# Substitutions in a minibinder against a DUF1883 protein

The target is a DUF1883 domain-containing protein from Bacillota.

Target sequence: MVQVPYYDNPGGALAVTVELPHAANVYLVDQANFNAHQRGDHFTYFGGHYDESPVTIRVSGAGRWYLIAENGSGEQYRYTWSK

Starting binder sequence: VPPPSRYNNFAFFEFGGRPYPIGGRSPEEARRNAERFVRVVEGMSRRVLEDLLENLERILANLRDLLDVEDREVVRANIAAVERIQRRIRALLA

Backbone model:
């Protein structure tokens, strides 16, 4: 089972930069929207479908932020959190 | 051809298996998408509207942080788009 990458943000702006080898859907979601996504419910996200690399997604707010990428293995992309 | 902007300064709402943009890459796109989305929220249940209103506050916080790092005209248009949607939702919940 591949664990979903996350960052515990103390507050303020947070960015993630993702290096994609192939076109992919990339979502950045807070805890509530991650839970909603896992249930198949409505949710909000930052990001979308990308066919270029690198991609930077920026959010703001305290709490845990999850990075969801549409590939089955973590080996096919790299990511870096930055403040 | 160089890639477009590396930043996404607006959010999406996934509802009924479809993504709805809450904002846009230009002031005109932001306004048009807000007008469309206002009609979509009119059909949502109270639970969905309340959840969405909470998410819109977080989206606004993100946009305000972008005023200093992105195209200010586009970011202001996206802020206005979110505020328009919030006003509609608050009216529906009243």
């Amino acid at each position: 089972m591949v664990q979903v990458p996350y960052y515990d943000n103390p507050g303020g702006a947070l960015a993630v930069t993702v290096e994609l080898p192939h076109a992919a859907n990339v979502y950045l979601v807070d805890q509530a929207n991650f839970n909603a996504h896992q249930r198949g419910d409505h949710f909000t996200y930052f990001g979308g479908h990308y066919d270029e690399s690198p991609v930077t997604i920026r959010v703001s707010g305290a709490g845990r932020w999850y990075l969801i990428a549409e590939n089955g293995s973590g080996e096919q992309y790299r990511y870096t959190w930055s403040k | 051809v160089p890639p477009p902007s590396r930043y996404n300064n607006f959010a999406f709402f996934e509802f009924g298996g479809r993504p709805y943009p809450i904002g846009g890459r230009s002031p005109e796109e932001a306004r048009r998408n807000a007008e469309r989305f206002v009609r979509v929220v009119e059909g949502m249940s109270r639970r969905v509207l309340e959840d969405l209103l909470e998410n819109l506050e977080r989206i606004l916080a993100n946009l305000r942080d972008l005023l200093d790092v992105e195209d200010r005209e586009v970011v202001r248009a996206n802020i206005a788009a979110v505020e328009r949607i919030q006003r509609r939702i608050r009216a529906l919940l009243a």

None of these binders has been made or assayed, so every structure and binding effect described is a prediction.

## R47K+L52K

In the starting binder, helix residue Arg47 forms a salt bridge with target Asp41, and Leu52 grazes target Thr44. Would R47K+L52K bind better or worse?

Worse, by prediction, so the starting design remains the running best. No reliable bound arrangement emerges, leaving the cause unclear.

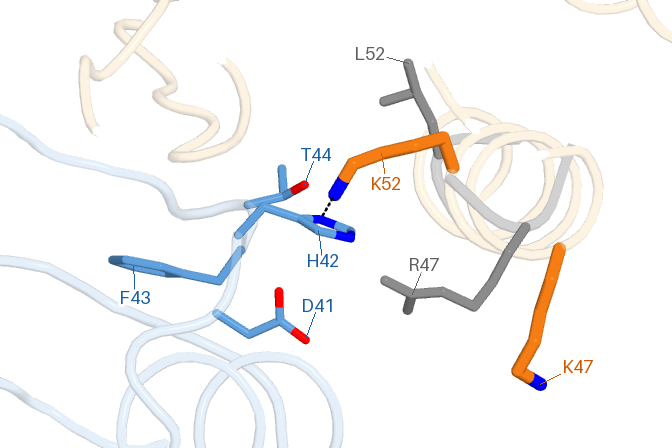
R47K+L52K near target Asp41, His42 and Thr44, with old side chains gray, new ones orange and target residues blue. The close-ups each come from a single predicted structure, whose polar contacts are dashed; the discussion ignores those that don't recur across predictions.

## R6M+N62T

Binder Arg6, on the first strand, pairs its backbone with target Thr56. On the binder's helix, Asn62 rests against target Phe46 and Val59 and hydrogen-bonds to the target backbone from Arg58 to Ser60. Does R6M+N62T favour or disfavour binding?

It is predicted to favour binding and becomes the running best. Met6 lies against target Tyr50, while Thr62 keeps the packing and the bond to Ser60. Threonine's methyl and hydroxyl may suit this partly greasy, partly polar site, but this variant cannot separate the substitutions.

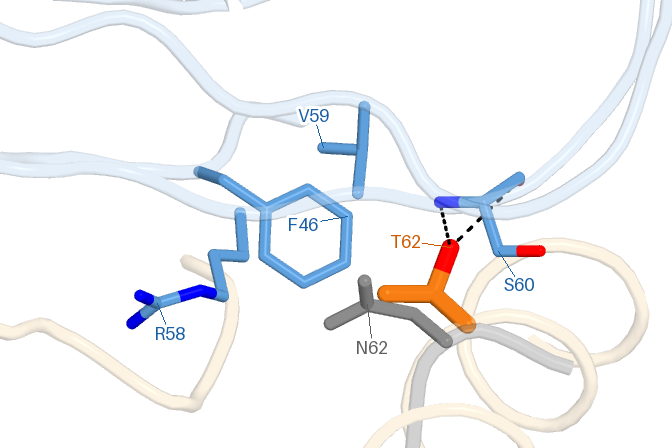
N62T beside target Phe46, Arg58, Val59 and Ser60.

## D65G

Asp65, on the binder's helix, touches and hydrogen-bonds to target Ser60. Is D65G likely to strengthen binding?

Yes, the prediction improves, and D65G is carried forward. Gly65 hardly reaches Ser60 and binder Ile59 leaves target Phe46, but binder Asn55 and Thr62 gain hydrogen bonds to target Thr44 and Ser60, and binder Leu66 meets target Val59. Removing the side chain may let the helix settle better.

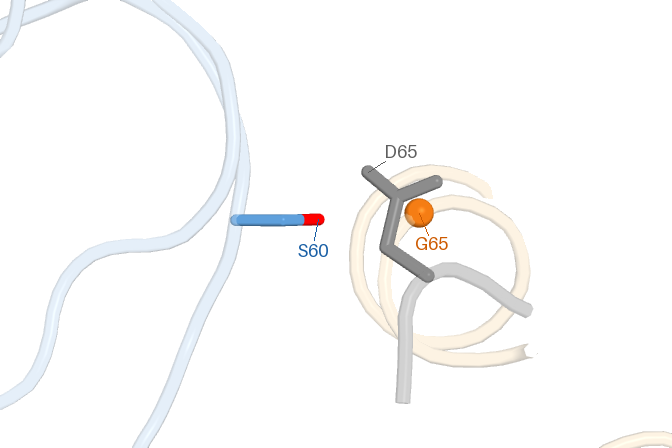
D65G beside target Ser60.

## E14L+T62D

Binder Glu14, on the second strand, pairs with the backbone of target Phe43 and touches that residue and Tyr45. Binder Thr62 contacts target Phe46, Val59 and Ser60. Would E14L+T62D bind better or worse than the running best?

Far worse, as modelled. Leu14 keeps the pairing but loses Tyr45, and binder Asn55 loses its bond to target Thr44. Asp62 retains similar neighbours, so placing a charge against Phe46 and Val59 is a plausible cost, though Leu14 may contribute.

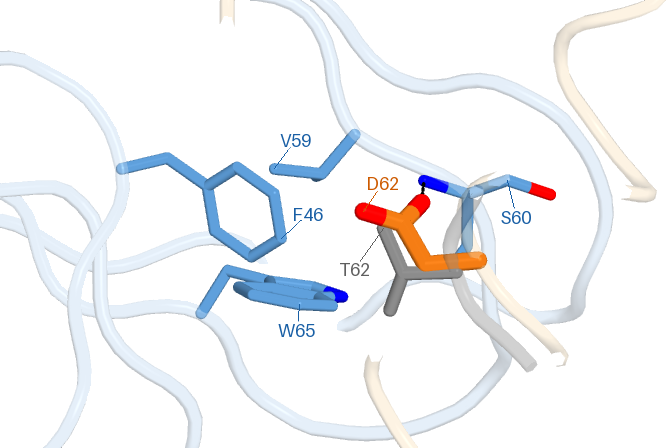
T62D among target Phe46, Val59, Ser60 and Trp65.

## F12Y

Binder Phe12, on the second strand, pairs with the backbone of target Tyr45 and lies over it and Gly47. Does F12Y favour or disfavour binding?

It is predicted to do neither, so Phe12 stays. Tyr12 makes the same contacts, its hydroxyl apparently adding nothing.

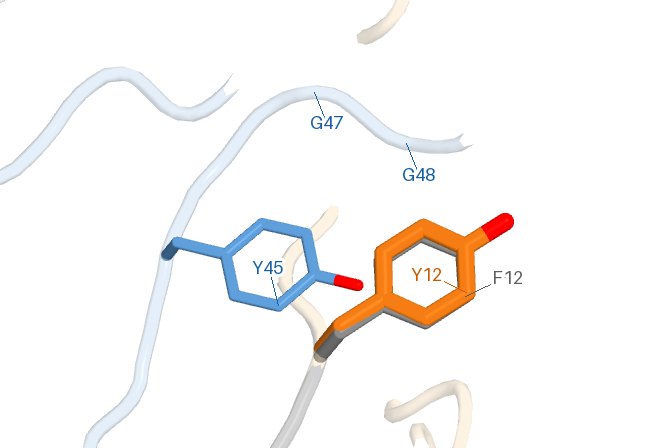
F12Y beside target Tyr45, Gly47 and Gly48.

## F10Y+F12Q

Binder loop residue Phe10 skims target Tyr45 through Gly47, the stretch where binder Phe12 sits. Is F10Y+F12Q likely to strengthen binding?

No, the predicted effect is neutral. Tyr10 remains peripheral, while Gln12 keeps the Tyr45 contacts and hydrogen-bonds to the Gly47 backbone. That bond may compensate for the missing ring.

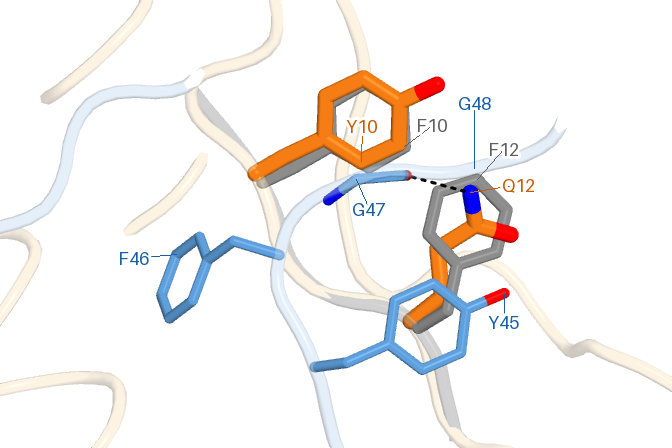
F10Y+F12Q along target Tyr45 through Gly48.

## N8Q

Binder Asn8, on the first strand, touches target Gly47 and hydrogen-bonds to its backbone. Would N8Q bind better or worse than the running best?

Neither; it is computed to be about the same. The longer Gln8 still touches Gly47 but loses the bond, which suggests that this bond contributes little here.

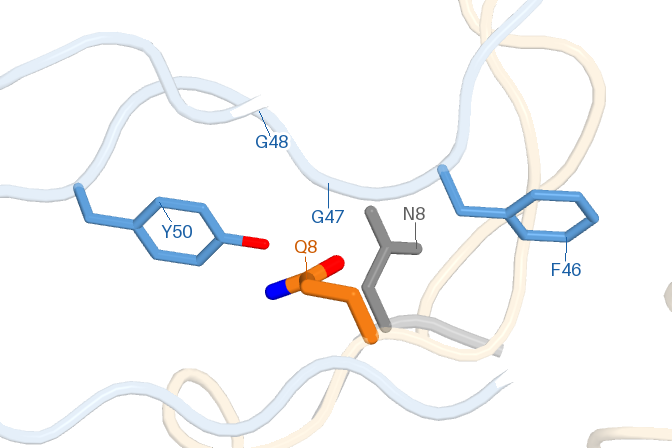
N8Q near target Gly47 and Tyr50.

## T62F+L63M

Binder Thr62 fits against target Phe46 and Val59 and bonds to target Ser60, while neighbouring Leu63 only brushes Phe46. Does T62F+L63M favour or disfavour binding?

It strongly disfavours predicted binding. Phe62 touches target Phe46 and Arg58 through Ser60 without hydrogen bonds, and Met63 finds no lasting contact. Binder Leu66 also leaves target Arg58 and Val59. The bulky ring may wedge the helix away, although its effect is not isolated.

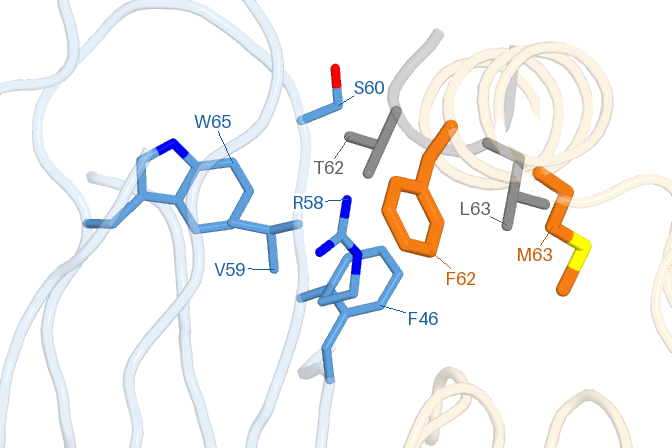
T62F+L63M near target Phe46, Arg58, Val59 and Ser60.

## M6R

Binder Met6 leans on target Tyr50. Is M6R, which restores the starting residue, likely to strengthen binding?

No, it is expected to be neutral, and Met6 stays. Arg6 just grazes target Glu52, while binder Ser5 takes up contact with Tyr50. This points to N62T as the likely source of the gain from R6M+N62T.

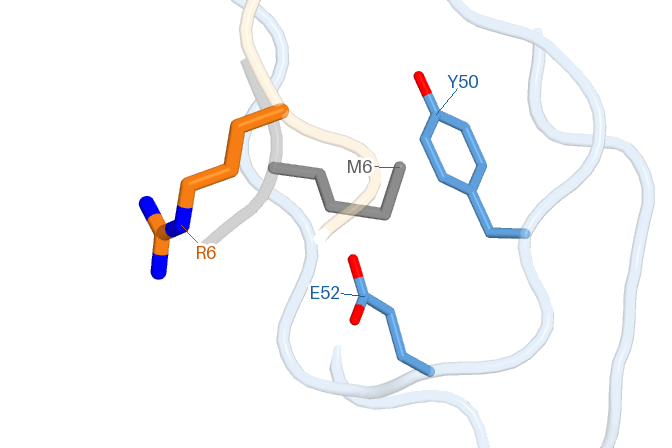
M6R near target Tyr50 and Glu52.

## F12I+V48Y

Binder Phe12 covers target Tyr45 and Gly47, and Val48, on the binder's helix, touches target His42. Would F12I+V48Y bind better or worse than the running best?

Worse, by prediction. Ile12 loses Gly47. Tyr48 still touches His42, but binder Asp51 loses its hydrogen bond and packing there, and binder Phe13 leaves target Phe43. Crowding around His42, reduced strand packing or both could be responsible.

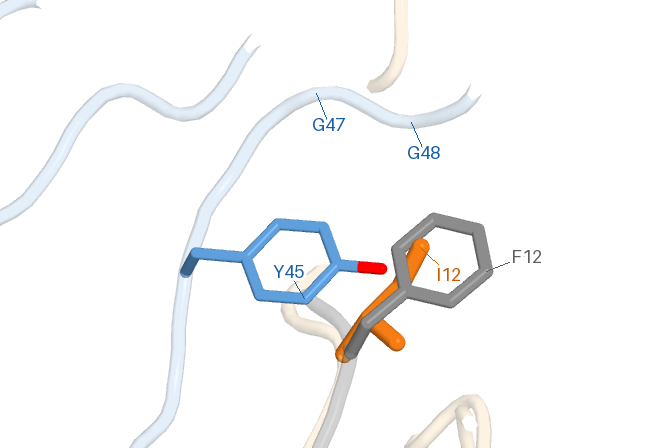
F12I beside target Tyr45, Gly47 and Gly48.

## F12Y+F15V

On the binder's second strand, Phe12 meets target Tyr45 and Gly47, and Phe15 meets target His42. Does F12Y+F15V favour or disfavour binding?

In the prediction it does neither. Both new residues keep those contacts, although binder Phe13 leaves target Phe43 and binder Asn55 loses its bond to target Thr44. Position 15 seems not to need a ring.

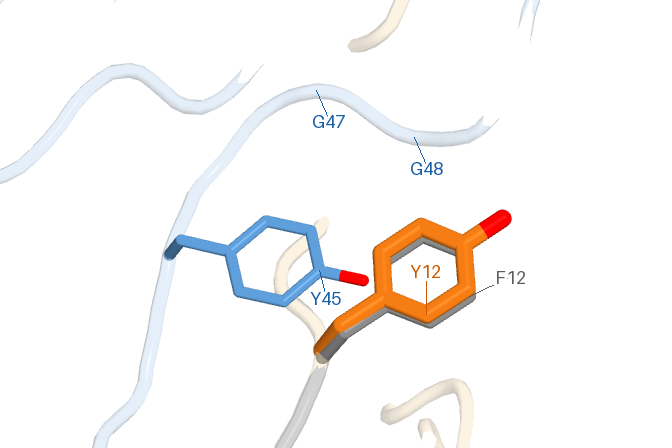
F12Y with target Tyr45, Gly47 and Gly48.

## M6S+N8S

Binder Met6 touches target Tyr50, and binder Asn8 bonds to target Gly47. Is M6S+N8S likely to strengthen binding?

No, modelled binding is about unchanged. Neither serine holds a steady contact, suggesting that these two side chains contribute little in this design.

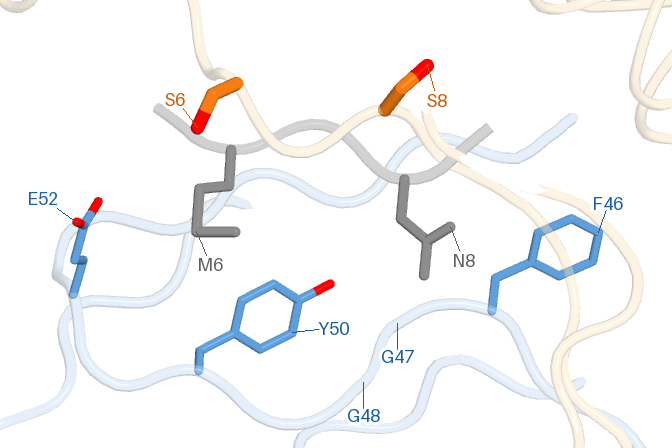
M6S+N8S near target Gly47, Tyr50 and Glu52.

## F13I+R58N

Binder Phe13 spans target His42, Phe43 and Thr44, while Arg58 on the binder's helix forms a salt bridge with target Asp30. Would F13I+R58N bind better or worse than the running best?

It is predicted to bind worse. Ile13 reaches only Thr44, and Asn58 scarcely meets Asp30. Lost aromatic packing, lost charge pairing or both probably outweigh a new bond from binder Asn8 to target Tyr50.

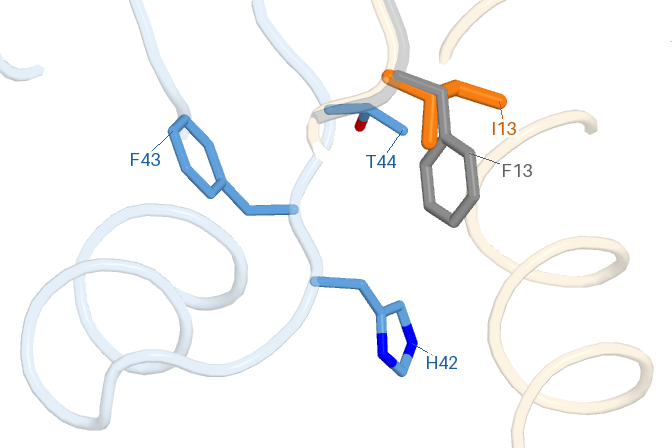
F13I beside target His42, Phe43 and Thr44.

## Y7E+E14H

Binder Tyr7, on the first strand, rests against target Arg58, and binder Glu14 against target Phe43 and Tyr45. Does Y7E+E14H favour or disfavour binding?

It favours predicted binding and becomes the running best. Glu7 forms a salt bridge with target Arg58, while His14 keeps the earlier packing and backbone pairing. Binder Asn8 gains bonds to target Tyr50 and Thr56, and binder Phe12 reaches target Gly48. The charge pair may anchor the first strand, and histidine may suit aromatic neighbours better than glutamate, but neither substitution is tried alone.

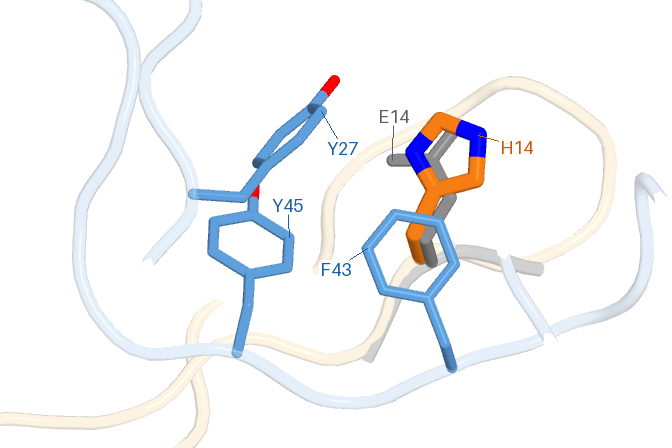
E14H among target Tyr27, Phe43 and Tyr45.

## F12Y, with Glu7 and His14 present

Binder Phe12 now lies across target Tyr45, Gly47 and Gly48. Is F12Y likely to strengthen binding here?

No, it is expected to weaken it. Tyr12 keeps the local contacts, so they do not explain the result. Elsewhere, binder Met6 leaves target Val55 and binder Glu70 loses its salt bridge to target Arg58. A previously neutral substitution may thus disturb a slightly different fit.

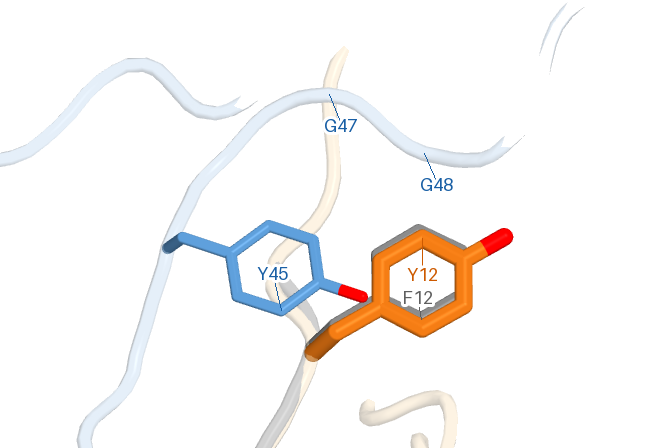
F12Y next to target Tyr45, Gly47 and Gly48.

## M6Y+N8W

Binder Met6 now touches target Tyr50, Glu52 and Val55, and binder Asn8 bonds to target Gly47 and Tyr50. Both pair with the backbone of target Thr56. Would M6Y+N8W bind better or worse than the running best?

Worse, as computed. Tyr6 only rests on Thr56, and Trp8 touches and bonds to Tyr50 alone. Both backbone pairings vanish, suggesting that the larger side chains together displace the strand.

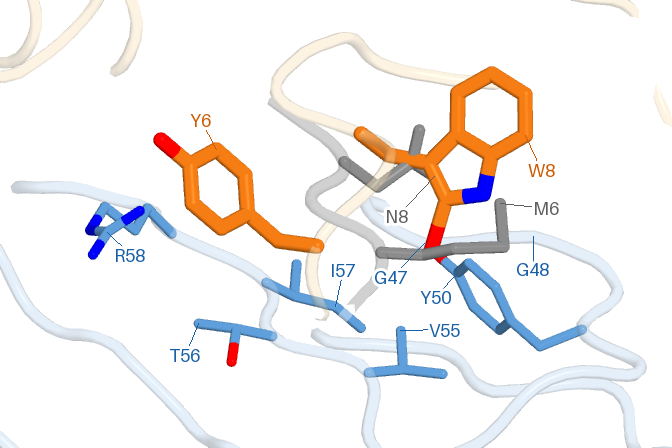
M6Y+N8W near target Gly47, Tyr50, Val55 and Thr56.

## E70P

Binder loop residue Glu70 lies against target Arg58 in a salt bridge. Does E70P favour or disfavour binding?

It is predicted to disfavour binding. Pro70 has no lasting target contact, and binder Met6 loses target Glu52. The missing charge pair is a likely cause, though proline may also reshape the loop.

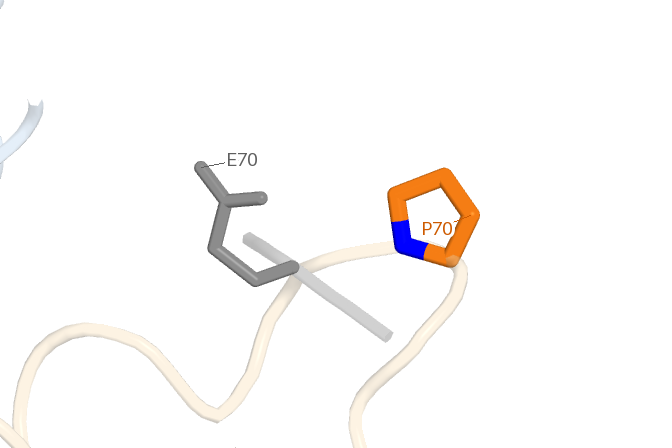
E70P with the old binder laid onto the new pose, and no target residue close enough to draw.

## What the target wants from a binder

The overall best design carries R6M+Y7E+E14H+N62T+D65G. It is predicted to bind far better than the start, with a confidently modelled interface.

Final binder sequence: VPPPSMENNFAFFHFGGRPYPIGGRSPEEARRNAERFVRVVEGMSRRVLEDLLENLERILATLRGLLDVEDREVVRANIAAVERIQRRIRALLA

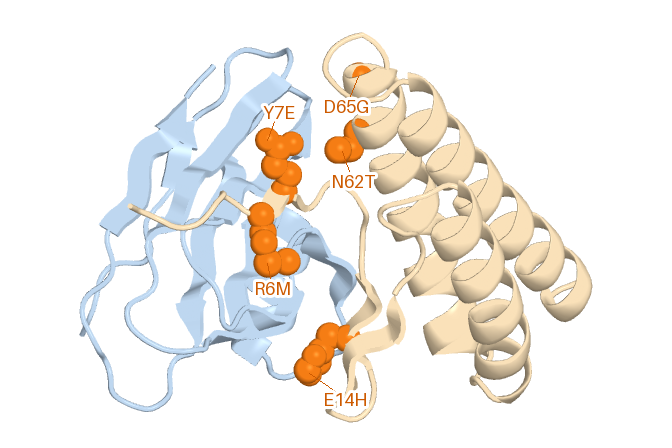
The final complex, with the target pale blue, the binder pale orange and side chains that differ from the start as orange spheres.

The predictions favour binder strands that pair with the target backbone at Phe43, Tyr45 and Thr56. Binder Phe12, Phe13 and His14 lay rings over the target's stretch from His42 to Gly48. Along the binder's helix, Val48 and Asp51 hold target His42, and position 62 appears best served by a small, uncharged hydrogen-bonding residue such as threonine, with glycine at 65.

They also favour complementary charges: binder Glu7 and Glu70 against target Arg58, and binder Arg47 and Arg58 against target Asp41 and Asp30, respectively.

Binder positions 10 and 15 tolerate the substitutions tried, while tolerance at 6, 8 and 12 may depend on the rest of the design. The predictions argue against charge or bulk at 62, large rings at 6, 8 and 48, tyrosine at 12 in the final setting, and loss of Phe13 or the salt bridges. Most of these cautions come from paired substitutions, so the part played by each remains an inference.